# A nanobody on a mixed strand-and-loop face of an acyltransferase

The target is annotated as a sortase and related acyltransferase from Oceanospirillales; the sequence may be one domain of it. The binder is a nanobody. The chemical problem is a patchwork surface: exposed strands offer greasy and aromatic side chains, but amides, positive charges and acids sit among them, and flexible loops frame the edge. A binder needs enough hydrophobic surface to cover the strands without burying polar groups unanswered.

The structures and the effects alike are computed, not measured: each effect comes from comparing how a structure prediction model scores the interfaces.

Target sequence: MEEYLNLDMLTLSDISIKAGKPIDRDVYLDSLRQAKSANCLFDVRKDGELHAYASLKDLGQGKWFVLMFVTHPDKRNRYTFGVLFGQLIEHLEKVGATTLISNVFKSNELSIRFHRKLGFEVTREAPQGYEFTLTVDSSKVRPLSRVLRSIRPDCR

Starting nanobody sequence: QVQLQESGGGLVQAGGSLRLSCKASGILLFFYSMTWYRQAPGKERELVALILRNLVPQTVDSVKGRFTISRDNVQNTVYLEMNNLKPEDTAVYYCNAPANYEGEDYWGQGTQVTVSS

Structure prediction before any mutation:
Amino acid sequence: MEEYLNLDMLTLSDISIKAGKPIDRDVYLDSLRQAKSANCLFDVRKDGELHAYASLKDLGQGKWFVLMFVTHPDKRNRYTFGVLFGQLIEHLEKVGATTLISNVFKSNELSIRFHRKLGFEVTREAPQGYEFTLTVDSSKVRPLSRVLRSIRPDCR
Amino acid sequence: QVQLQESGGGLVQAGGSLRLSCKASGILLFFYSMTWYRQAPGKERELVALILRNLVPQTVDSVKGRFTISRDNVQNTVYLEMNNLKPEDTAVYYCNAPANYEGEDYWGQGTQVTVSS
């Protein structure tokens, strides 16, 4: 679990320190353990090294939310995004989700392009970024899964 | 324009409970770690709780176990659930979106919480 926190520290500012309170590592790690035990934590590894991870939150009534989507700065590429989104889409199919909500910083051009390619639509906009929403239905899920599998390495 | 609007304050007896809400407009809360501060008469404003973008909460020791911070990014609202209230919790409570990307903090107008003996 510490490797997920370490990856977050490469990409997150020290916001708790600005508020005068350091990050509580035990509370943080417990949150990650809960997400993993609930089958809501997904990762991408090469040779055992963590390259990226994502977590989902169930909002109820078929609605799901991308809580974290964190990529090692040196591994932000189409392959890493494709593998990670492939896992998210597979989970949504398993649980019968109808909606996925994902928020993206405007500075993250690769992620914005990837969301648009996957059929997400902008549902809210703020100065910092976009709220993207994907409506999951059978007519769109099958083609999307096919595209995502085509950009993965051999999955044998 | 950015606006944070607190609600849910009021007068309550010691041992009681209140739930504060902070609704944001002009920003998406997802992009901020959100905080609650309080200021009692004659005292400096002090941190009470914060919640990271990944929903990990942190509270100060004086309210740990009694106060719970949470957020709803879809409804663009952050909450402070206060239980087992004590007279020393009497203060104006403020919602804050700390400056991470724009150089300016956003603050609400505050909501009064008064805890009587």

Numbering is sequential along each chain, not an antibody scheme. On the target, F65, L67, N103 and F105 lie on strands, as do K57, R124 and Y130. V27 and Y28 sit on a helix, while I15, K21 and Q128 belong to loops. The binder's first loop (CDR1) faces N103, F105 and Q128; its second loop (CDR2) covers Y28, K57 and L67. The third loop (CDR3) has few steady contacts. The starting nanobody is the first working design.

## 1. Mutant S33N

S33 sits in the binder's CDR1, where its small hydroxyl side chain rests against the target's I15. The substitution puts a larger amide there.

Binding was evaluated for S33N, which is predicted to neither help nor hurt. The working design stays as it was. N33 still rests against I15 and finds no new partner. An amide has little to offer a purely hydrophobic side chain, which probably explains the flat result.

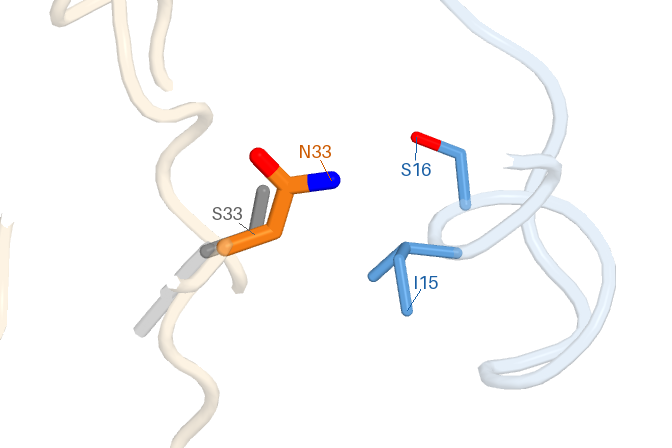
Close-up of S33N beside target residues I15 and S16, with the old side chain in gray, the new one in orange and the target's residues in blue. The close-ups each come from a single predicted structure, whose polar contacts are dashed; a bond that most other predictions lack is treated as absent in the text.

## 2. Mutant F30L, L50D

This mutant carries two substitutions. F30, in CDR1, lays its ring against the target's F65 and N103. L50, in CDR2, only grazes S16, A19 and K21. Leucine replaces the first, aspartate the second.

On the matter of F30L with L50D, predicted binding suffers badly, and the working design is kept. The model can't place either new side chain with confidence, so there are no new contacts to read. The loss of an aromatic ring beside F65 may contribute, but the pair can't be separated here.

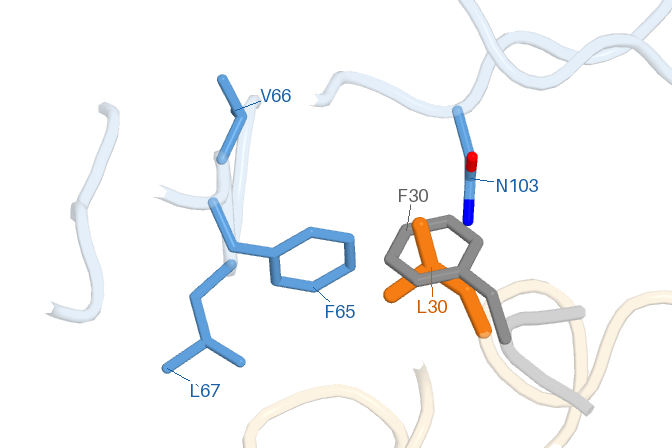
Close-up of F30L, with target residues F65, V66, L67 and N103.

## 3. Mutant Y32L

Y32, also in CDR1, packs against the target's Q128. Leucine keeps some greasy bulk but has neither the ring nor the hydroxyl.

With Y32L, the binder is predicted to hold the target far less firmly, so the substitution is dropped. L32 makes only slight contact with Q128. In CDR2, L52 comes away from Y28 and L55 from K57. The likely reason is that leucine is too small, and lacks the flat ring, to cover Q128 as tyrosine does.

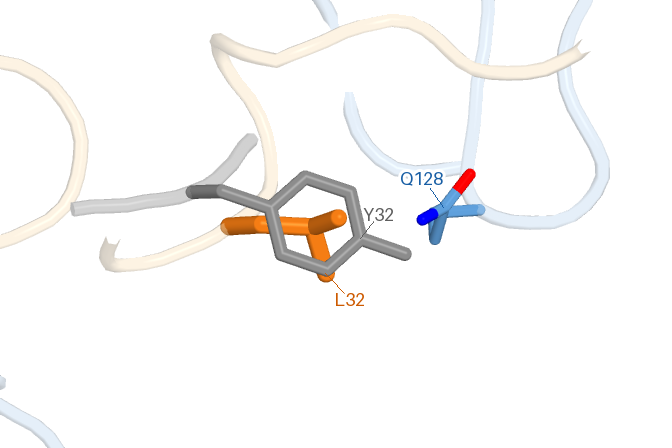
Close-up of Y32L at target residue Q128.

## 4. Mutant I27F, N100L

Two substitutions again, both toward larger or greasier side chains. I27, at the start of CDR1, lightly touches the target's A126. N100, in CDR3, lightly touches S13 and I15.

I'd call I27F with N100L neutral for binding the target, as far as the model predicts; the working design doesn't change. F27 still makes only light contact, now with A126 and Q128. L100 settles on F105, while R53 of the binder leaves that same residue. L28 gains Y130 and E131. One plausible reading is that L100 merely replaces R53 on F105, leaving little net gain.

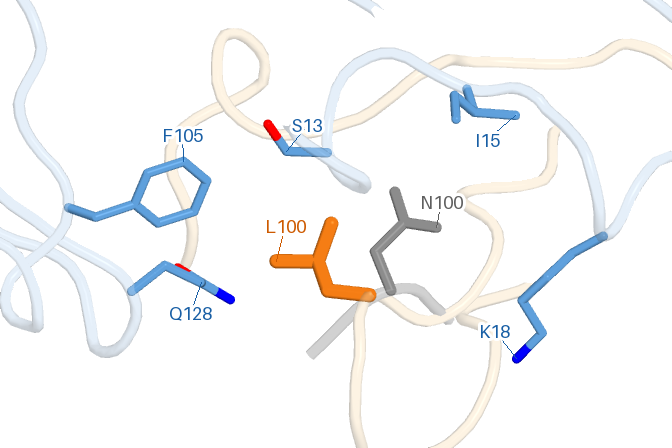
Close-up of N100L, with target residues S13, I15, K18, F105 and Q128.

## 5. Mutant Y32Q

Position 32 returns, with Y32 still packed against the target's Q128. This time the replacement is glutamine, which is polar and could in principle pair with another amide.

If Y32Q is tested, it should come out behind the working design, by a plain margin, so Y32 stays. Q32 only skims Q128. F31 picks up Y130 and L55 picks up Y28, but L52 loses Y28 and N54 loses both its packing and its hydrogen bond there. Leucine and glutamine both lack an aromatic ring, and that shared absence is the simplest inference for both losses.

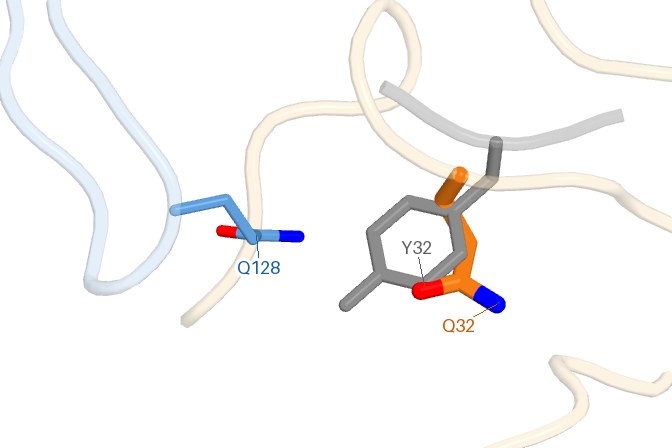
Close-up of Y32Q at target residue Q128.

## 6. Mutant L28F, N100A

L28, in CDR1, packs against the target's R124 and A126. N100, in CDR3, has its light touch on S13 and I15. Phenylalanine enlarges the first; alanine trims the second.

Binding was evaluated for L28F with N100A, which is predicted to hurt it, and the working design stands. F28 actually reaches more of the target: R124, E125, A126, Y130 and E131. A100 has no steady contact. Elsewhere, R53 leaves F105, and the backbone hydrogen bonds from N73 and V74 to R124 disappear. The larger ring may disturb that neighboring framework contact, though N100A could share the blame.

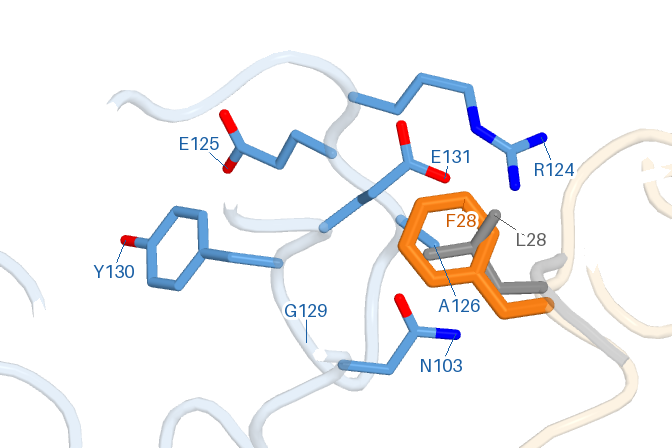
Close-up of L28F, with target residues N103, R124, E125, A126, G129, Y130 and E131.

## 7. Mutant V56A

V56, in CDR2, packs against the helix residues V27 and Y28 of the target. Alanine keeps the position nonpolar but removes bulk.

On the matter of V56A, predicted binding is unaffected, and the working design keeps its valine. A56 still sits on Y28 but no longer on V27. Nearby, N54 loses its hydrogen bond to Y28, L52 trades Y28 for I23, and R53 swaps F105 for L12 and a hydrogen bond to T11. A small nonpolar side chain seems to be enough here, with the surrounding losses and gains roughly offsetting.

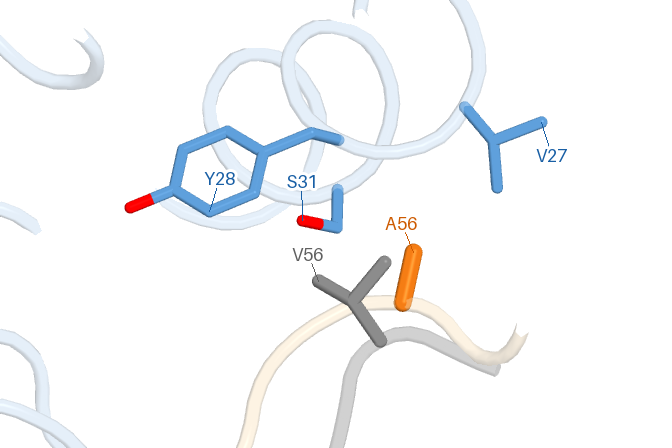
Close-up of V56A, with target residues V27, Y28 and S31.

## 8. Mutant F30H

F30 comes up again, this time alone, packed against the target's F65 and N103. Histidine is also aromatic, but its ring is smaller and polar.

With F30H, the binder is predicted to hold the target more firmly, and H30 is carried forward in the new working design. H30 keeps both F65 and N103 and adds a side-chain hydrogen bond to the backbone of L67. L28 gains Y130 and E131, N76 gains a hydrogen bond to R124, and R53 gives up F105. The likely advantage is a ring that can stack and hydrogen-bond at once.

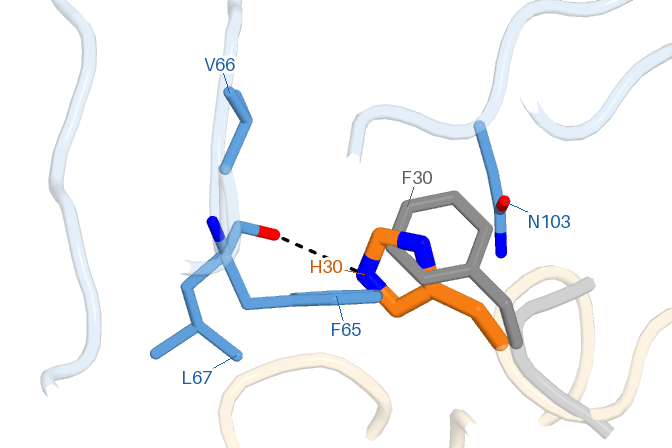
Close-up of F30H, with target residues F65, V66, L67 and N103.

## 9. Mutant P98Y

P98, in CDR3, has no steady contact with the target. Tyrosine offers a much longer, aromatic side chain.

I'd call P98Y neutral for binding the target, on the model's prediction, and the working design keeps P98. Y98 just reaches I17. Its loop neighbors do more: Y101 packs against F105, and E104 forms a hydrogen bond with Q128. The contacts don't explain why these additions bring no benefit.

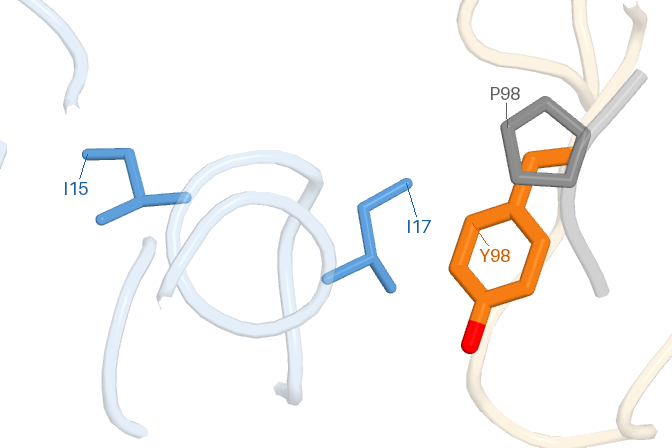
Close-up of P98Y, with target residues I15 and I17.

## 10. Mutant L52I

L52, in CDR2, packs against the target's Y28. Isoleucine is equally greasy and has the same number of atoms, but it branches closer to the backbone.

If L52I is tested, it should come out behind the working design, so L52 remains. I52 turns to I23 instead of Y28. N54 loses its packing and hydrogen bond at Y28, and H30 loses its bond to the L67 backbone. R53 gains a salt bridge with D8 and packing on L12, and L55 moves onto Y28. Since hydrophobicity barely changes, side-chain shape is the likelier cause.

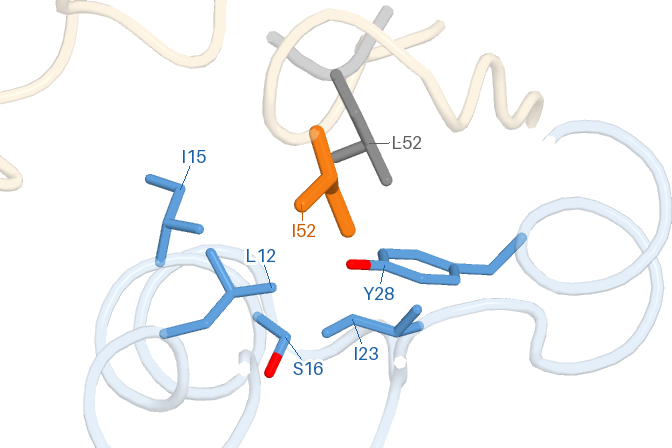
Close-up of L52I, with target residues L12, I15, S16, I23 and Y28.

## 11. Mutant A99N

A99, in CDR3, brushes the target's I15. Asparagine makes this spot larger and polar.

Binding was evaluated for A99N, which is predicted to neither help nor hurt, and A99 is kept. N99 has no steady contact, while Y101 gains packing against Q128. The original touch was slight, so there was probably little to lose.

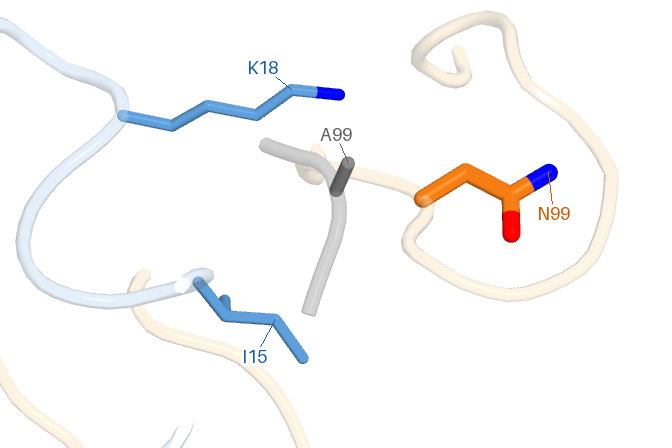
Close-up of A99N, with target residues I15 and K18.

## 12. Mutant F31I, L55Y

F31, in CDR1, covers a wide patch of the target: N103, V104, F105, Q128 and G129. L55, in CDR2, packs against K57 and L67. Isoleucine replaces the phenylalanine, and tyrosine the leucine.

On the matter of F31I with L55Y, predicted binding suffers heavily, and neither substitution is kept. I31 holds on to only F105 and Q128, whereas Y55 retains both K57 and L67. L28 gains G129, and V74 loses F65. The shrunken coverage at position 31 suggests that isoleucine is too small for this patch, but Y55 isn't cleared, because the two were changed together.

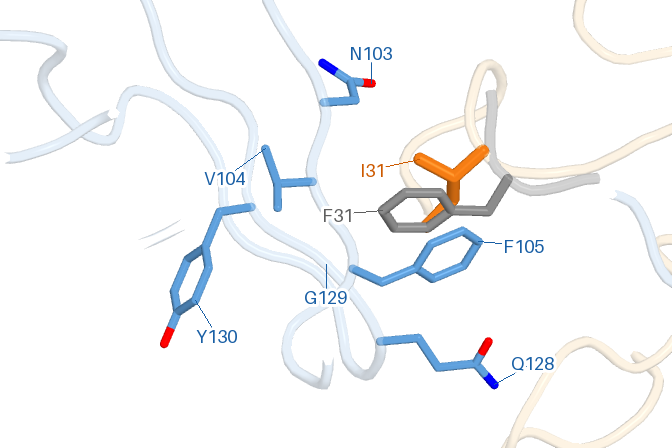
Close-up of F31I, with target residues N103, V104, F105, Q128, G129 and Y130.

## 13. Mutant L28F, N54P

L28 now packs against the target's R124, A126, Y130 and E131. N54, in CDR2, packs against Y28, L67 and M68 and hydrogen-bonds to Y28. Phenylalanine and proline replace them.

With L28F and N54P, the binder is predicted to hold the target much less firmly, and the working design is unchanged. F28 adds E125 and G129. P54 keeps L67 and M68 but loses Y28 altogether. H30 gains a bond to N103, R53 one to T11, and the T59 backbone one to K21, yet F31 leaves Q128, L52 leaves Y28 and L55 leaves K57. Proline can't replace the amide's hydrogen bond, a probable part of the cost, though F28 may add to it.

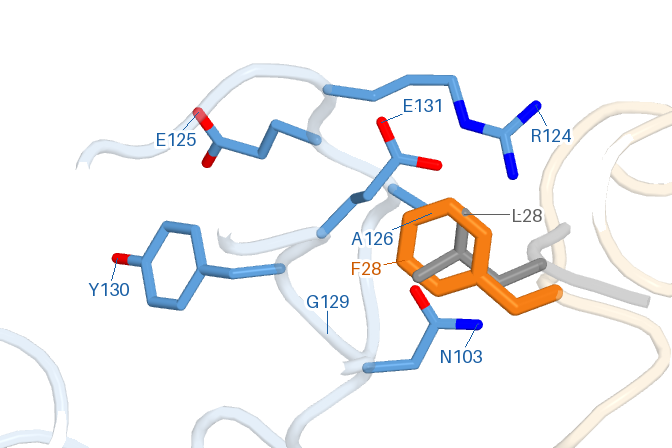
Close-up of L28F, with target residues N103, R124, E125, A126, G129, Y130 and E131.

## 14. Mutant P98F

P98 still lacks a steady target contact. Phenylalanine brings a ring like tyrosine's, without the hydroxyl.

I'd call P98F a loser for binding the target, by the model's prediction, and P98 stays. F98 does pack, against K18 and A19; H30 gains L67 and Y101 gains F105. The contacts only grow, so they don't account for the loss.

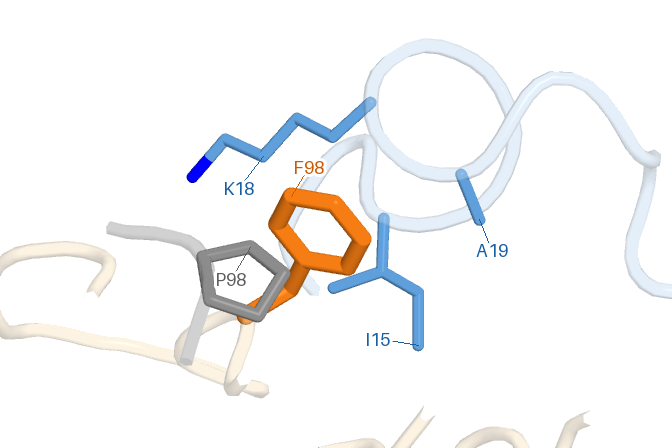
Close-up of P98F, with target residues I15, K18 and A19.

## 15. Mutant L55E, V56A

L55 packs against the target's K57 and L67, and V56 against Y28. Glutamate brings a negative charge to the first position; alanine shortens the second.

If L55E with V56A is tested, it should come out ahead of the working design, and both substitutions are adopted. E55 keeps K57 and L67 and adds a salt bridge to K57. A56 touches V27 and Y28. H30 gains L67 and a hydrogen bond to N103, and the T59 backbone bonds to K21, while N54 loses its bond to Y28. Opposite charges at E55 and K57 are the likely source of the gain. V56A alone was neutral on the starting design, which fits, but L55E was never isolated.

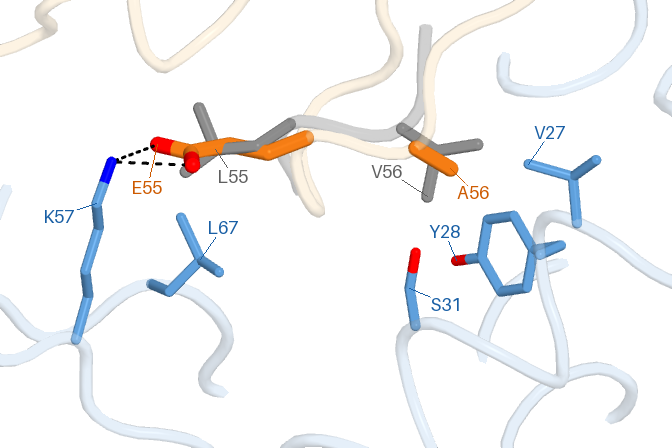
Close-up of L55E and V56A, with target residues V27, Y28, S31, K57 and L67.

## The best design

The overall best is this last mutant, which carries F30H, L55E and V56A relative to the start and is predicted to bind better than it.

Final nanobody sequence: QVQLQESGGGLVQAGGSLRLSCKASGILLHFYSMTWYRQAPGKERELVALILRNEAPQTVDSVKGRFTISRDNVQNTVYLEMNNLKPEDTAVYYCNAPANYEGEDYWGQGTQVTVSS

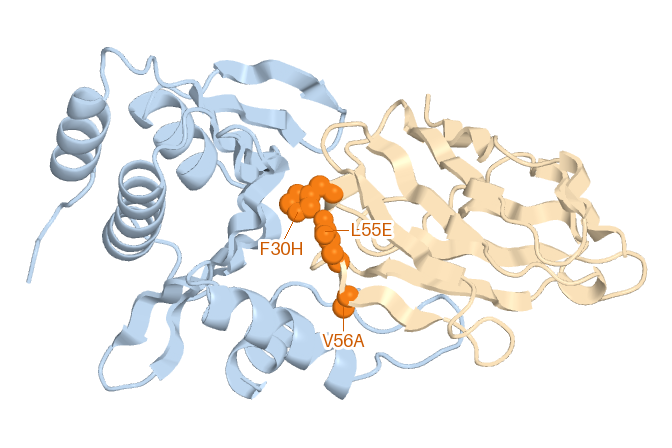
The whole final complex, with the target in pale blue, the binder in pale orange and the side chains that differ from the start as orange spheres.

## What this target wants from a binder

The predictions favor a CDR1 built on aromatic rings. Position 30 does best with histidine, which packs on F65 and N103 while hydrogen-bonding to the L67 backbone. Position 32 needs tyrosine over Q128; both leucine and glutamine lose ground. Phenylalanine at 31 covers the strand around F105, and isoleucine looks too small, though it was tried only alongside L55Y. Leucine at 28 is the safer choice: phenylalanine gains contacts but appears only in losing pairs.

In CDR2, an acid at 55 suits K57, with a small nonpolar residue at 56 beside V27 and Y28. Leucine at 52 is favored over isoleucine. Asparagine at 54 seems worth keeping, although proline was tested only with L28F.

CDR3 offers less. Substitutions at 98 and 99 are neutral at best, and P98F is worse despite added contacts. The main thing to avoid is judging a substitution by contact count alone: what matters more in these predictions is matching ring to ring and charge to charge while leaving neighboring contacts intact.